# Designing a minibinder against the acyltransferase YncA

The target is L-amino acid N-acyltransferase YncA from Intrasporangiaceae, possibly a single domain of it.

Target sequence: MPQPEQQQVLVRDATSADGEAVADVFLAARHTAMPWLWSPRTEEEVRWWFGGLPERTDGRVLVAERDGAVVGFAEVLPGELNHLYVDPQAQGGGVGTALFSRATELEPEGFELWTFQRNARARAFYEARGCREVYETDGADNEEREPDVRIAWAPA

Starting binder sequence: MSLSDLSPEDIREVLDIIAADPDLAEAFRAIEEKSPIIARDFALMIAKAFAKDRSKGSPELQFALRFLRREGEFILENPDGRIFGSR

All structures and binding changes described here come from a computer model, and none has been measured.

## 1. Binder positions 60 and 86

The first design mutates glutamate 60 to arginine and serine 86 to proline. It is predicted to bind the target less tightly than the starting binder, our initial baseline.

Binder Glu60 hydrogen-bonds to target Trp48, whereas arginine finds no stable partner. The proline settles against target Asn82, but binder Arg82 stops resting against target Asp141 and Asn142. Either loss could contribute, and the baseline is unchanged.

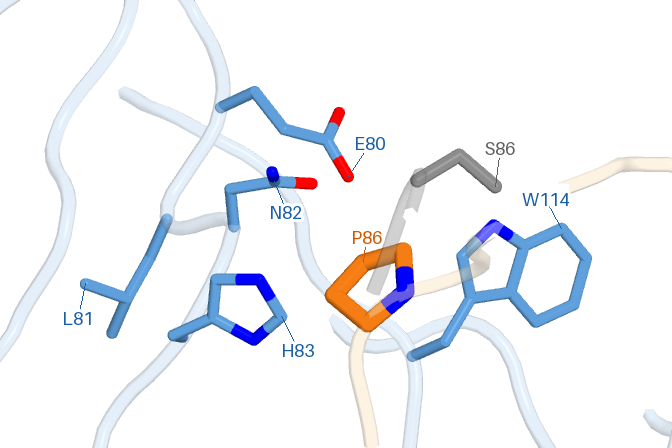
Serine 86 to proline near target Asn82, His83 and Trp114, with the old binder overlaid on the new pose, the old side chain gray, the new one orange and target residues blue. These views use one predicted model apiece and draw its polar contacts as dashes; the description keeps to bonds found in a majority of the models.

## 2. Binder positions 3 and 49

After mutating leucine 3 to isoleucine and alanine 49 to threonine, predicted binding is better than that of the baseline.

Alanine makes no lasting contact, but threonine, in helix 3, hydrogen-bonds to target Trp48 as binder Glu60 lets go. Binder Ile46 also meets that ring. A small hydroxyl-bearing side chain plausibly suits the edge of an indole, whose NH can donate a hydrogen bond. Binder Ile3 keeps leucine's backbone hydrogen bond to target Glu55 but loses touch with target Arg56. We cannot divide the credit, and both mutations enter the baseline.

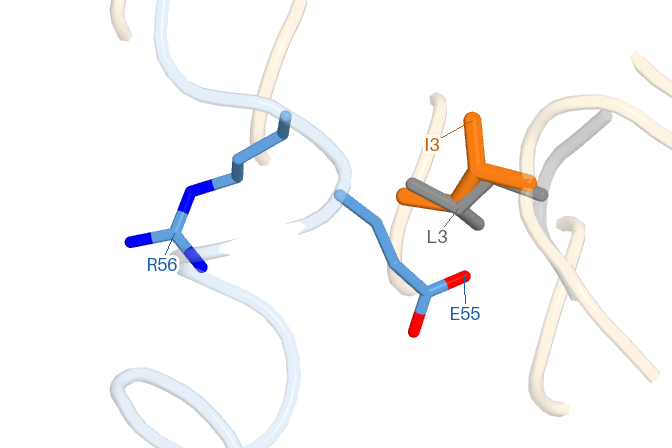
Leucine 3 to isoleucine, with target Glu55 and Arg56.

## 3. Binder positions 48 and 49

Mutating lysine 48 to arginine and threonine 49 to leucine lowers the binder's predicted affinity.

Arginine preserves the salt bridge to target Glu55. Leucine lies against target Trp48 but cannot make threonine's hydrogen bond, and binder Phe67 loses contact with target Arg41. The polar interaction may be worth more here than added hydrophobic bulk. Neither mutation is kept.

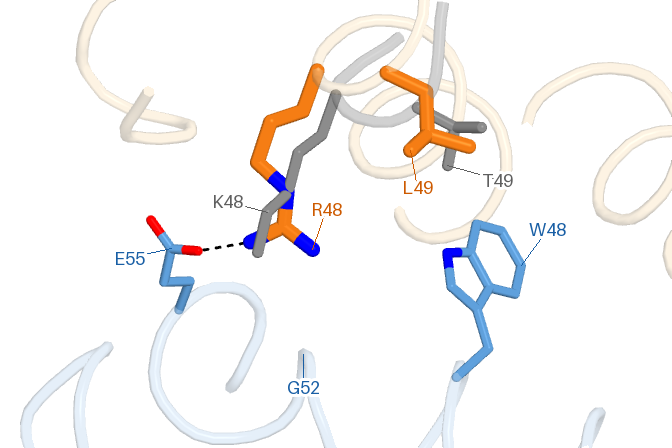
Lysine 48 to arginine and threonine 49 to leucine, with target Trp48, Gly52 and Glu55.

## 4. Binder positions 44 and 70

For leucine 44 to glutamine with arginine 70 to methionine, the predicted direction of binding is sharply downward.

Binder position 44 only grazes target Arg56 with either side chain. The clearer change is in helix 4, where binder Arg70 forms a salt bridge with target Glu45 and neutral methionine hardly reaches it. Losing that charge pair is the likeliest explanation, though the glutamine could also affect the binder's fold. The baseline stands.

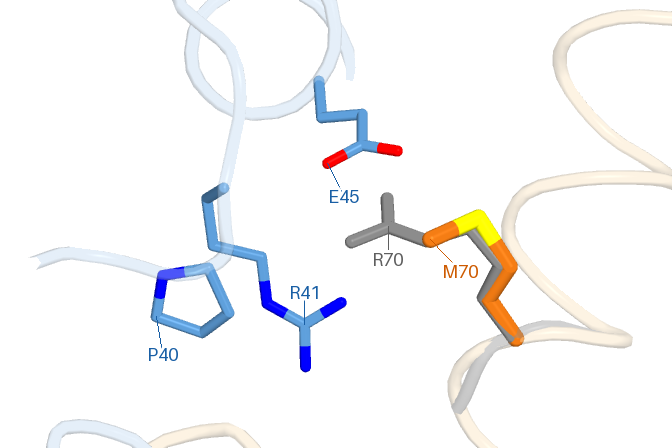
Arginine 70 to methionine, with target Pro40, Arg41 and Glu45.

## 5. Binder positions 48 and 64

The variant with lysine 48 to tyrosine and alanine 64 to methionine is predicted to form a far weaker complex than the baseline.

Its placement on the target is too uncertain to read new contacts. In the baseline, binder Lys48 pairs with target Glu55, and binder Ala64 sits against target Trp48. Tyrosine removes the charge and methionine may crowd the ring, but both explanations are conjecture. The pair is discarded.

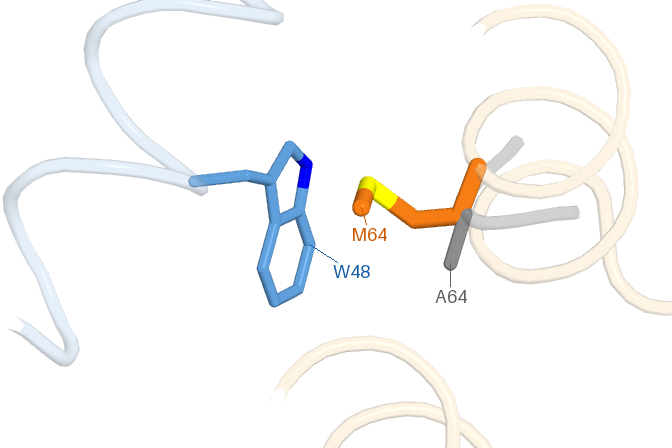
Alanine 64 to methionine, with target Trp48.

## 6. Binder positions 80 and 81

With aspartate 80 mutated to asparagine and glycine 81 to valine, modelled binding improves on the baseline.

Both lie in the binder's C-terminal loop, where the original residues only brush target Asp141. Asparagine does the same, but removes a negative charge near an acidic target loop. Valine adds a side chain that nestles against target Asn142 and Glu143, and binder Phe84 gains a backbone hydrogen bond to that glutamate. Closer packing and less repulsion may together outweigh the lost salt bridge between binder Arg82 and target Asp148. Both mutations join the baseline.

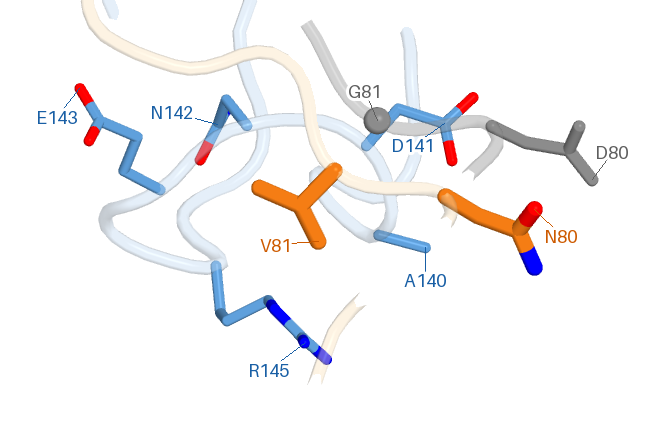
Glycine 81 to valine and aspartate 80 to asparagine, with target Asp141, Asn142 and Glu143.

## 7. Binder positions 45 and 63

Introducing methionine 45 to glutamine and phenylalanine 63 to alanine greatly lowers predicted affinity.

Binder Met45 lies across target Trp48, Gly52 and Arg56. Glutamine gives up the glycine contact but hydrogen-bonds to the arginine and to the tryptophan's backbone. Binder Phe63 covers target Glu44, Glu45 and Trp48, while alanine scarcely reaches even the first of these. The new hydrogen bonds apparently cannot pay for so much lost nonpolar surface, and we keep the baseline.

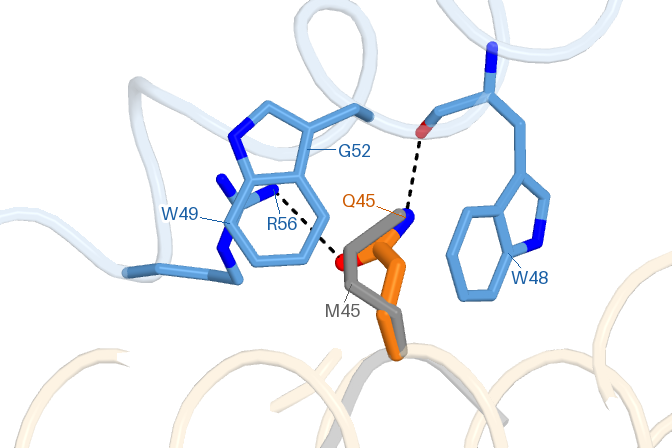
Methionine 45 to glutamine, with target Trp48, Gly52 and Arg56.

## 8. Binder positions 41 and 63

Aspartate 41 to threonine, paired with phenylalanine 63 to leucine, sends predicted binding downward.

Threonine still touches target Trp49 and Arg56 but cannot form aspartate's salt bridge with the arginine. Binder Arg40 also loses its hydrogen bond to that arginine's backbone. Leucine retains target Glu44 but not Glu45 or Trp48, suggesting that hydrophobicity without reach is insufficient. Either mutation could be responsible, and neither is retained.

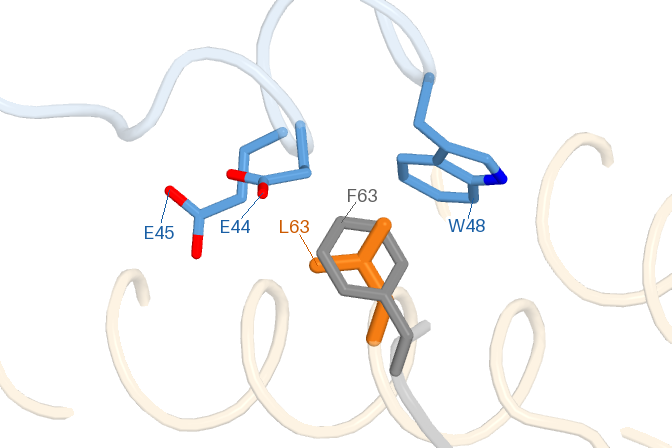
Phenylalanine 63 to leucine, with target Glu44, Glu45 and Trp48.

## 9. Binder positions 83 and 84

The variant with isoleucine 83 to phenylalanine and phenylalanine 84 to asparagine is predicted to bind about as tightly as the baseline.

The new phenylalanine leans on target Glu143, which isoleucine only skims. Asparagine abandons the old ring's contacts with target Arg41 and Trp49 and the backbone hydrogen bond to Glu143. Meanwhile, binder Gly85 and Ser86 form backbone hydrogen bonds with target Asn82. The loop seems able to exchange one set of contacts for another. The baseline stays.

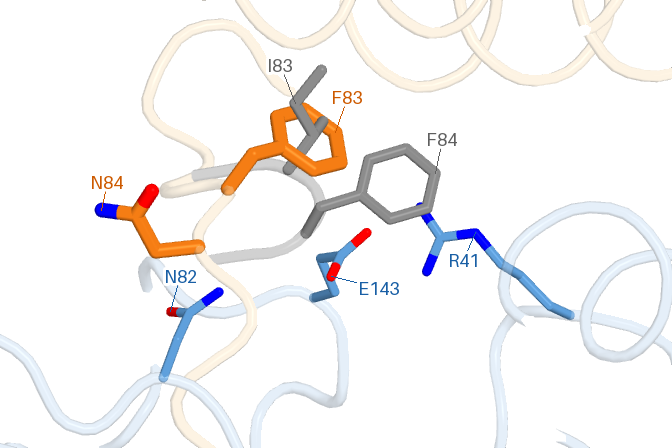
Phenylalanine 84 to asparagine and isoleucine 83 to phenylalanine near target Arg41, Asn82 and Glu143, with the old binder overlaid on the new pose.

## 10. Binder positions 42 and 67

After phenylalanine 42 to serine and phenylalanine 67 to tryptophan, predicted binding is worse than the baseline's.

Binder Phe42 rests on target Trp48 and Trp49, whereas serine makes only glancing contact with the latter. Tryptophan at binder position 67 keeps target Glu45 and both indoles but loses Arg41. Enlarging one ring does not appear to make up for removing the other. Both mutations are dropped.

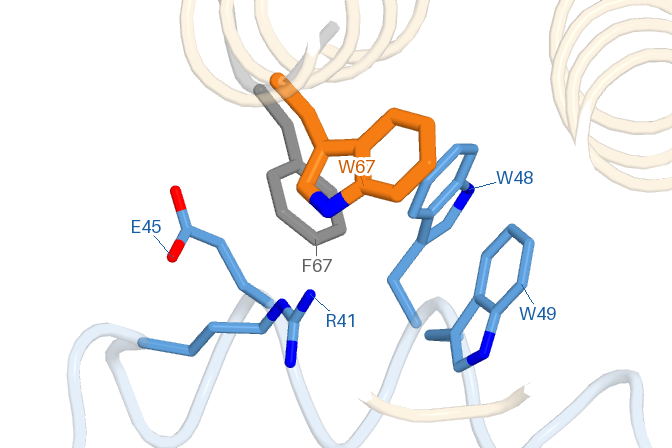
Phenylalanine 67 to tryptophan, with target Arg41, Glu45, Trp48 and Trp49.

## 11. Binder positions 67 and 83

Mutating phenylalanine 67 to glutamine and isoleucine 83 to lysine is expected to reduce affinity severely.

Glutamine keeps target Glu45 and Trp48 but loses Arg41 and Trp49, and binder Ile38 also leaves that tryptophan. The lysine reaches target Trp49, but brings its positive charge near target Arg41. A polar amide probably replaces an aromatic face poorly here, and repulsion may add to the cost. The baseline holds.

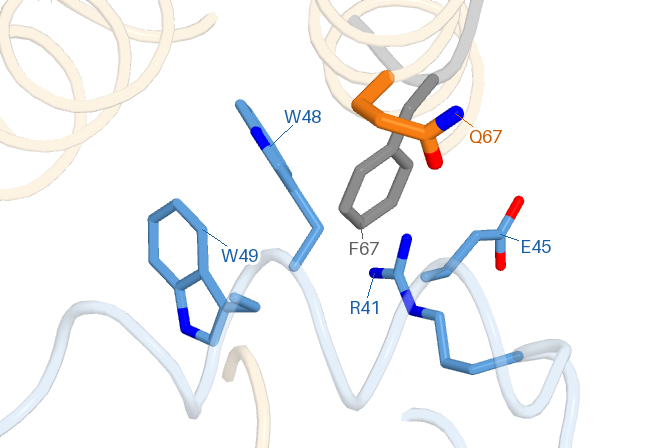
Phenylalanine 67 to glutamine, with target Arg41, Glu45, Trp48 and Trp49.

## 12. Binder positions 70 and 81

For arginine 70 to lysine with valine 81 to threonine, predicted binding moves in no clear direction.

Lysine preserves the salt bridge to target Glu45 and hydrogen-bonds to the backbone of target Pro40. Set beside the methionine in design 4, this suggests that the positive charge is what counts. Threonine, shaped much like valine, keeps target Asn142 and Glu143 and adds a hydrogen bond to target Arg145. Without a net gain, neither mutation is adopted.

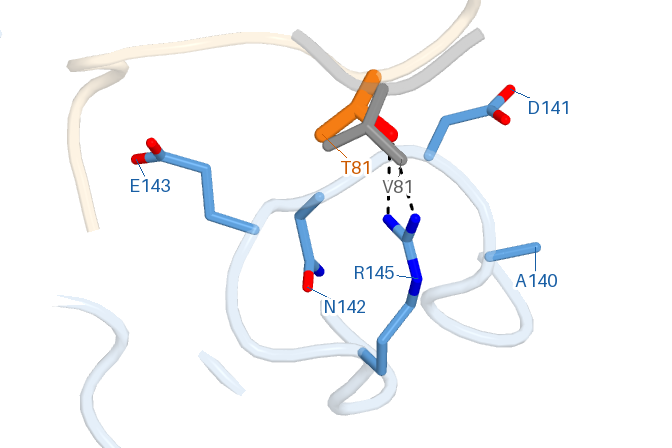
Valine 81 to threonine, with target Asn142, Glu143 and Arg145.

## 13. Binder positions 67 and 87

The variant with phenylalanine 67 to tryptophan and arginine 87 to lysine is predicted to bind less tightly than the baseline.

This time the tryptophan keeps all of phenylalanine's partners, so those contacts do not explain the decline. Binder Arg87 lies against target Trp114, despite repulsion from nearby target Arg150, while lysine moves to target Asn82 and His83. Arginine's flat guanidinium group may suit the indole, although design 12 loses that contact with little net effect. The baseline is retained.

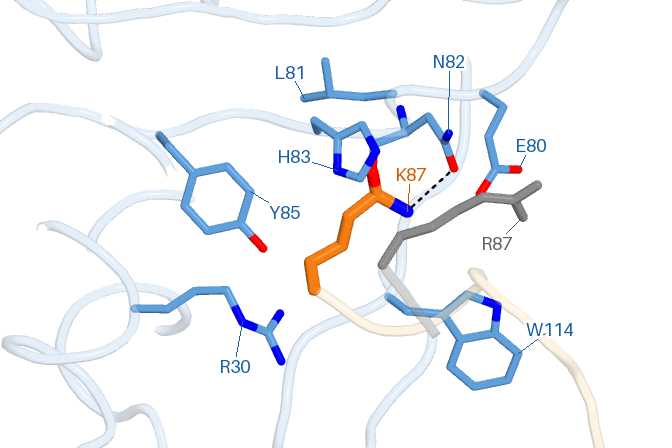
Arginine 87 to lysine, with target Asn82, His83 and Trp114.

## 14. Binder positions 42 and 87

With phenylalanine 42 to alanine and arginine 87 to methionine, computed binding falls below the baseline's.

Alanine touches target Trp49 but no longer Trp48, much like the serine in design 10. Methionine leaves target Trp114 for Trp49, Phe50 and His83. These new hydrophobic contacts seem not to offset what is lost, and neither mutation goes forward.

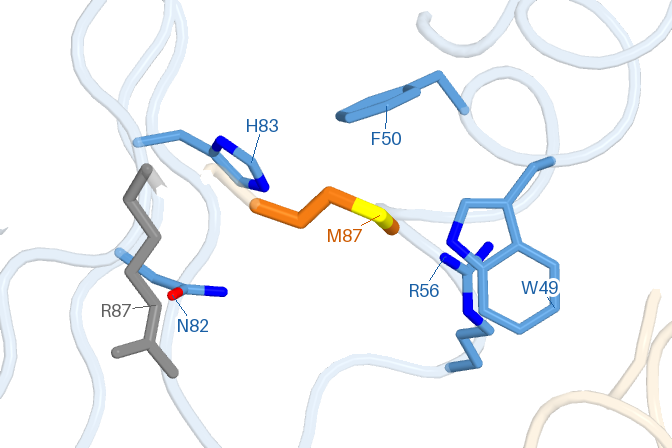
Arginine 87 to methionine near target Trp49, Phe50 and His83, with the old binder overlaid on the new pose.

## 15. Binder positions 63 and 83

Introducing phenylalanine 63 to methionine and isoleucine 83 to lysine leaves predicted affinity about the same.

Unlike alanine or leucine, methionine spans target Glu44, Glu45 and Trp48, so reach may matter more than aromaticity here. The lysine makes no persistent contact. Its apparent tolerance points to the glutamine as the main cost in design 11, although the lysine sits differently there. The baseline is unchanged.

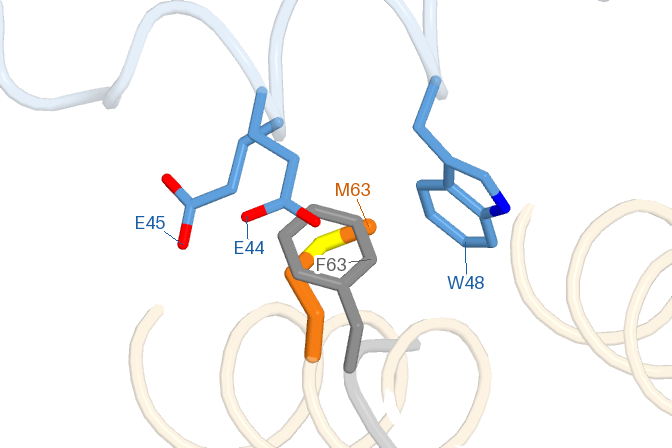
Phenylalanine 63 to methionine, with target Glu44, Glu45 and Trp48.

## 16. Binder positions 38 and 41

Isoleucine 38 to valine, together with aspartate 41 to tyrosine, shifts predicted binding downward.

Valine keeps isoleucine's contact with target Trp49. Tyrosine stays against target Trp49 and Arg56 and adds hydrogen bonds to target Asp58. As in design 8, however, target Arg56 loses both its salt bridge and its backbone hydrogen bond with binder Arg40. The repetition suggests that aspartate's charge is worth more than the extra contacts. We keep the baseline.

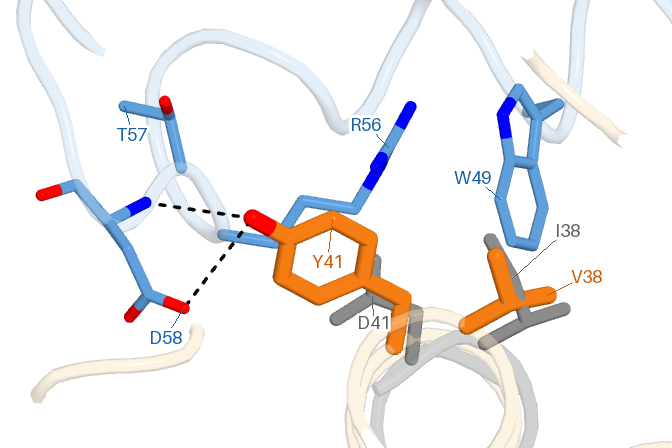
Aspartate 41 to tyrosine and isoleucine 38 to valine, with target Trp49, Arg56 and Asp58.

## 17. Binder positions 70 and 74

The variant with arginine 70 to lysine and phenylalanine 74 to arginine is predicted to form a weaker complex than the baseline.

Lysine again pairs with target Glu45, and its tolerance in design 12 directs suspicion toward the other mutation. Binder Phe74 lightly touches target Glu143, but its replacement, like the lysine, puts positive charge near target Arg41. Binder Asn78 also loses its hydrogen bond to target Arg145, and binder Val81 leaves target Asn142 and Glu143. Repulsion and a loosened loop plausibly explain the result. Neither mutation is kept.

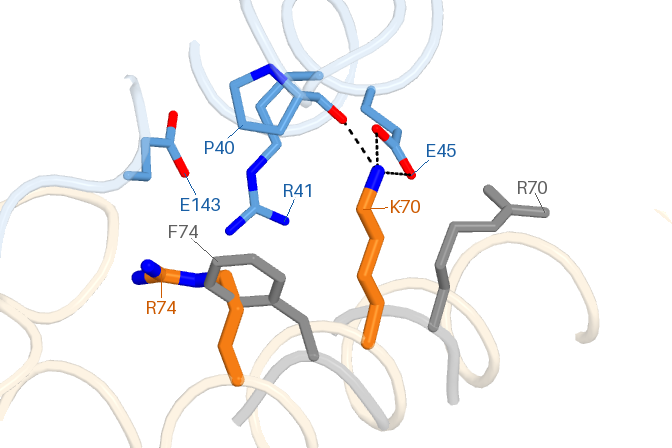
Arginine 70 to lysine and phenylalanine 74 to arginine, with target Arg41, Glu45 and Glu143.

## 18. Binder positions 42 and 80

After phenylalanine 42 to leucine and asparagine 80 to arginine, binding is predicted to be worse than the baseline's.

Leucine still touches target Trp48 and Trp49, and arginine makes fuller contact with target Asp141 than asparagine does, so the contacts alone do not explain the loss. Every replacement of binder Phe42 accompanies weaker predicted binding, hinting that its ring matters, though none is tested alone. The baseline stands.

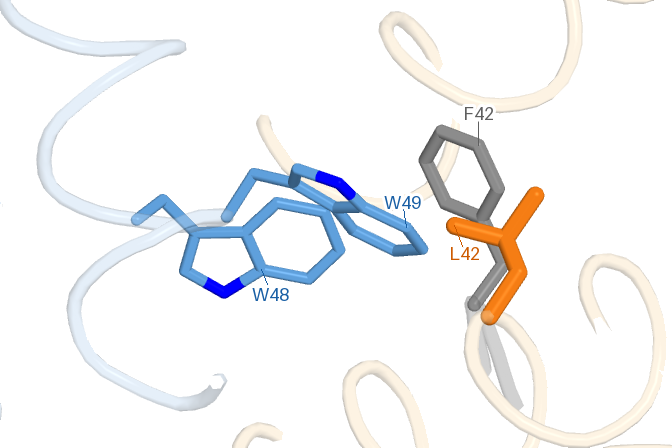
Phenylalanine 42 to leucine, with target Trp48 and Trp49.

## The final design and what the target wants

Design 6 is the best overall, with a confidently modelled interface and far better predicted binding than the starting binder. It carries leucine 3 to isoleucine, alanine 49 to threonine, aspartate 80 to asparagine and glycine 81 to valine.

Final binder sequence: MSISDLSPEDIREVLDIIAADPDLAEAFRAIEEKSPIIARDFALMIAKTFAKDRSKGSPELQFALRFLRREGEFILENPNVRIFGSR

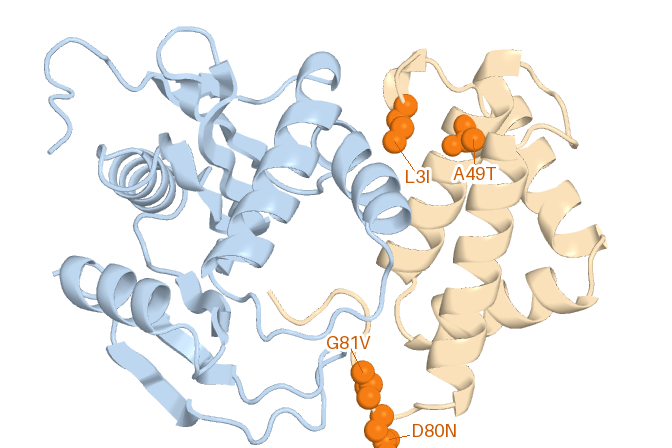
The final complex, with the target pale blue, the binder pale orange and the side chains that differ from the start shown as orange spheres.

Because mutations come in pairs, preferences at individual positions remain inferences. The predictions favor a hydrophobic surface over target Trp48 and Trp49, built from binder helices 3 and 4. It uses phenylalanine at binder positions 42 and 67, methionine at 45, a far-reaching phenylalanine or methionine at 63, and probably a small residue at 64. Binder Thr49 adds a hydrogen bond to target Trp48.

Around this patch they favor complementary charges: binder Asp41 for target Arg56, binder Lys48 for target Glu55, and arginine or lysine at binder position 70 for target Glu45. In the binder's C-terminal loop, they favor valine or threonine at 81 against target Asn142 and Glu143, alongside neutral Asn80, and tentatively arginine at 87. Binder positions 83 and 84 appear more adaptable.

The predictions argue against shrinking the hydrophobic side chains or making them polar, removing the salt bridges, and adding positive charge near target Arg41. Extra contacts or hydrogen bonds bring no predicted gain when they come at the expense of that core and its charge pairs.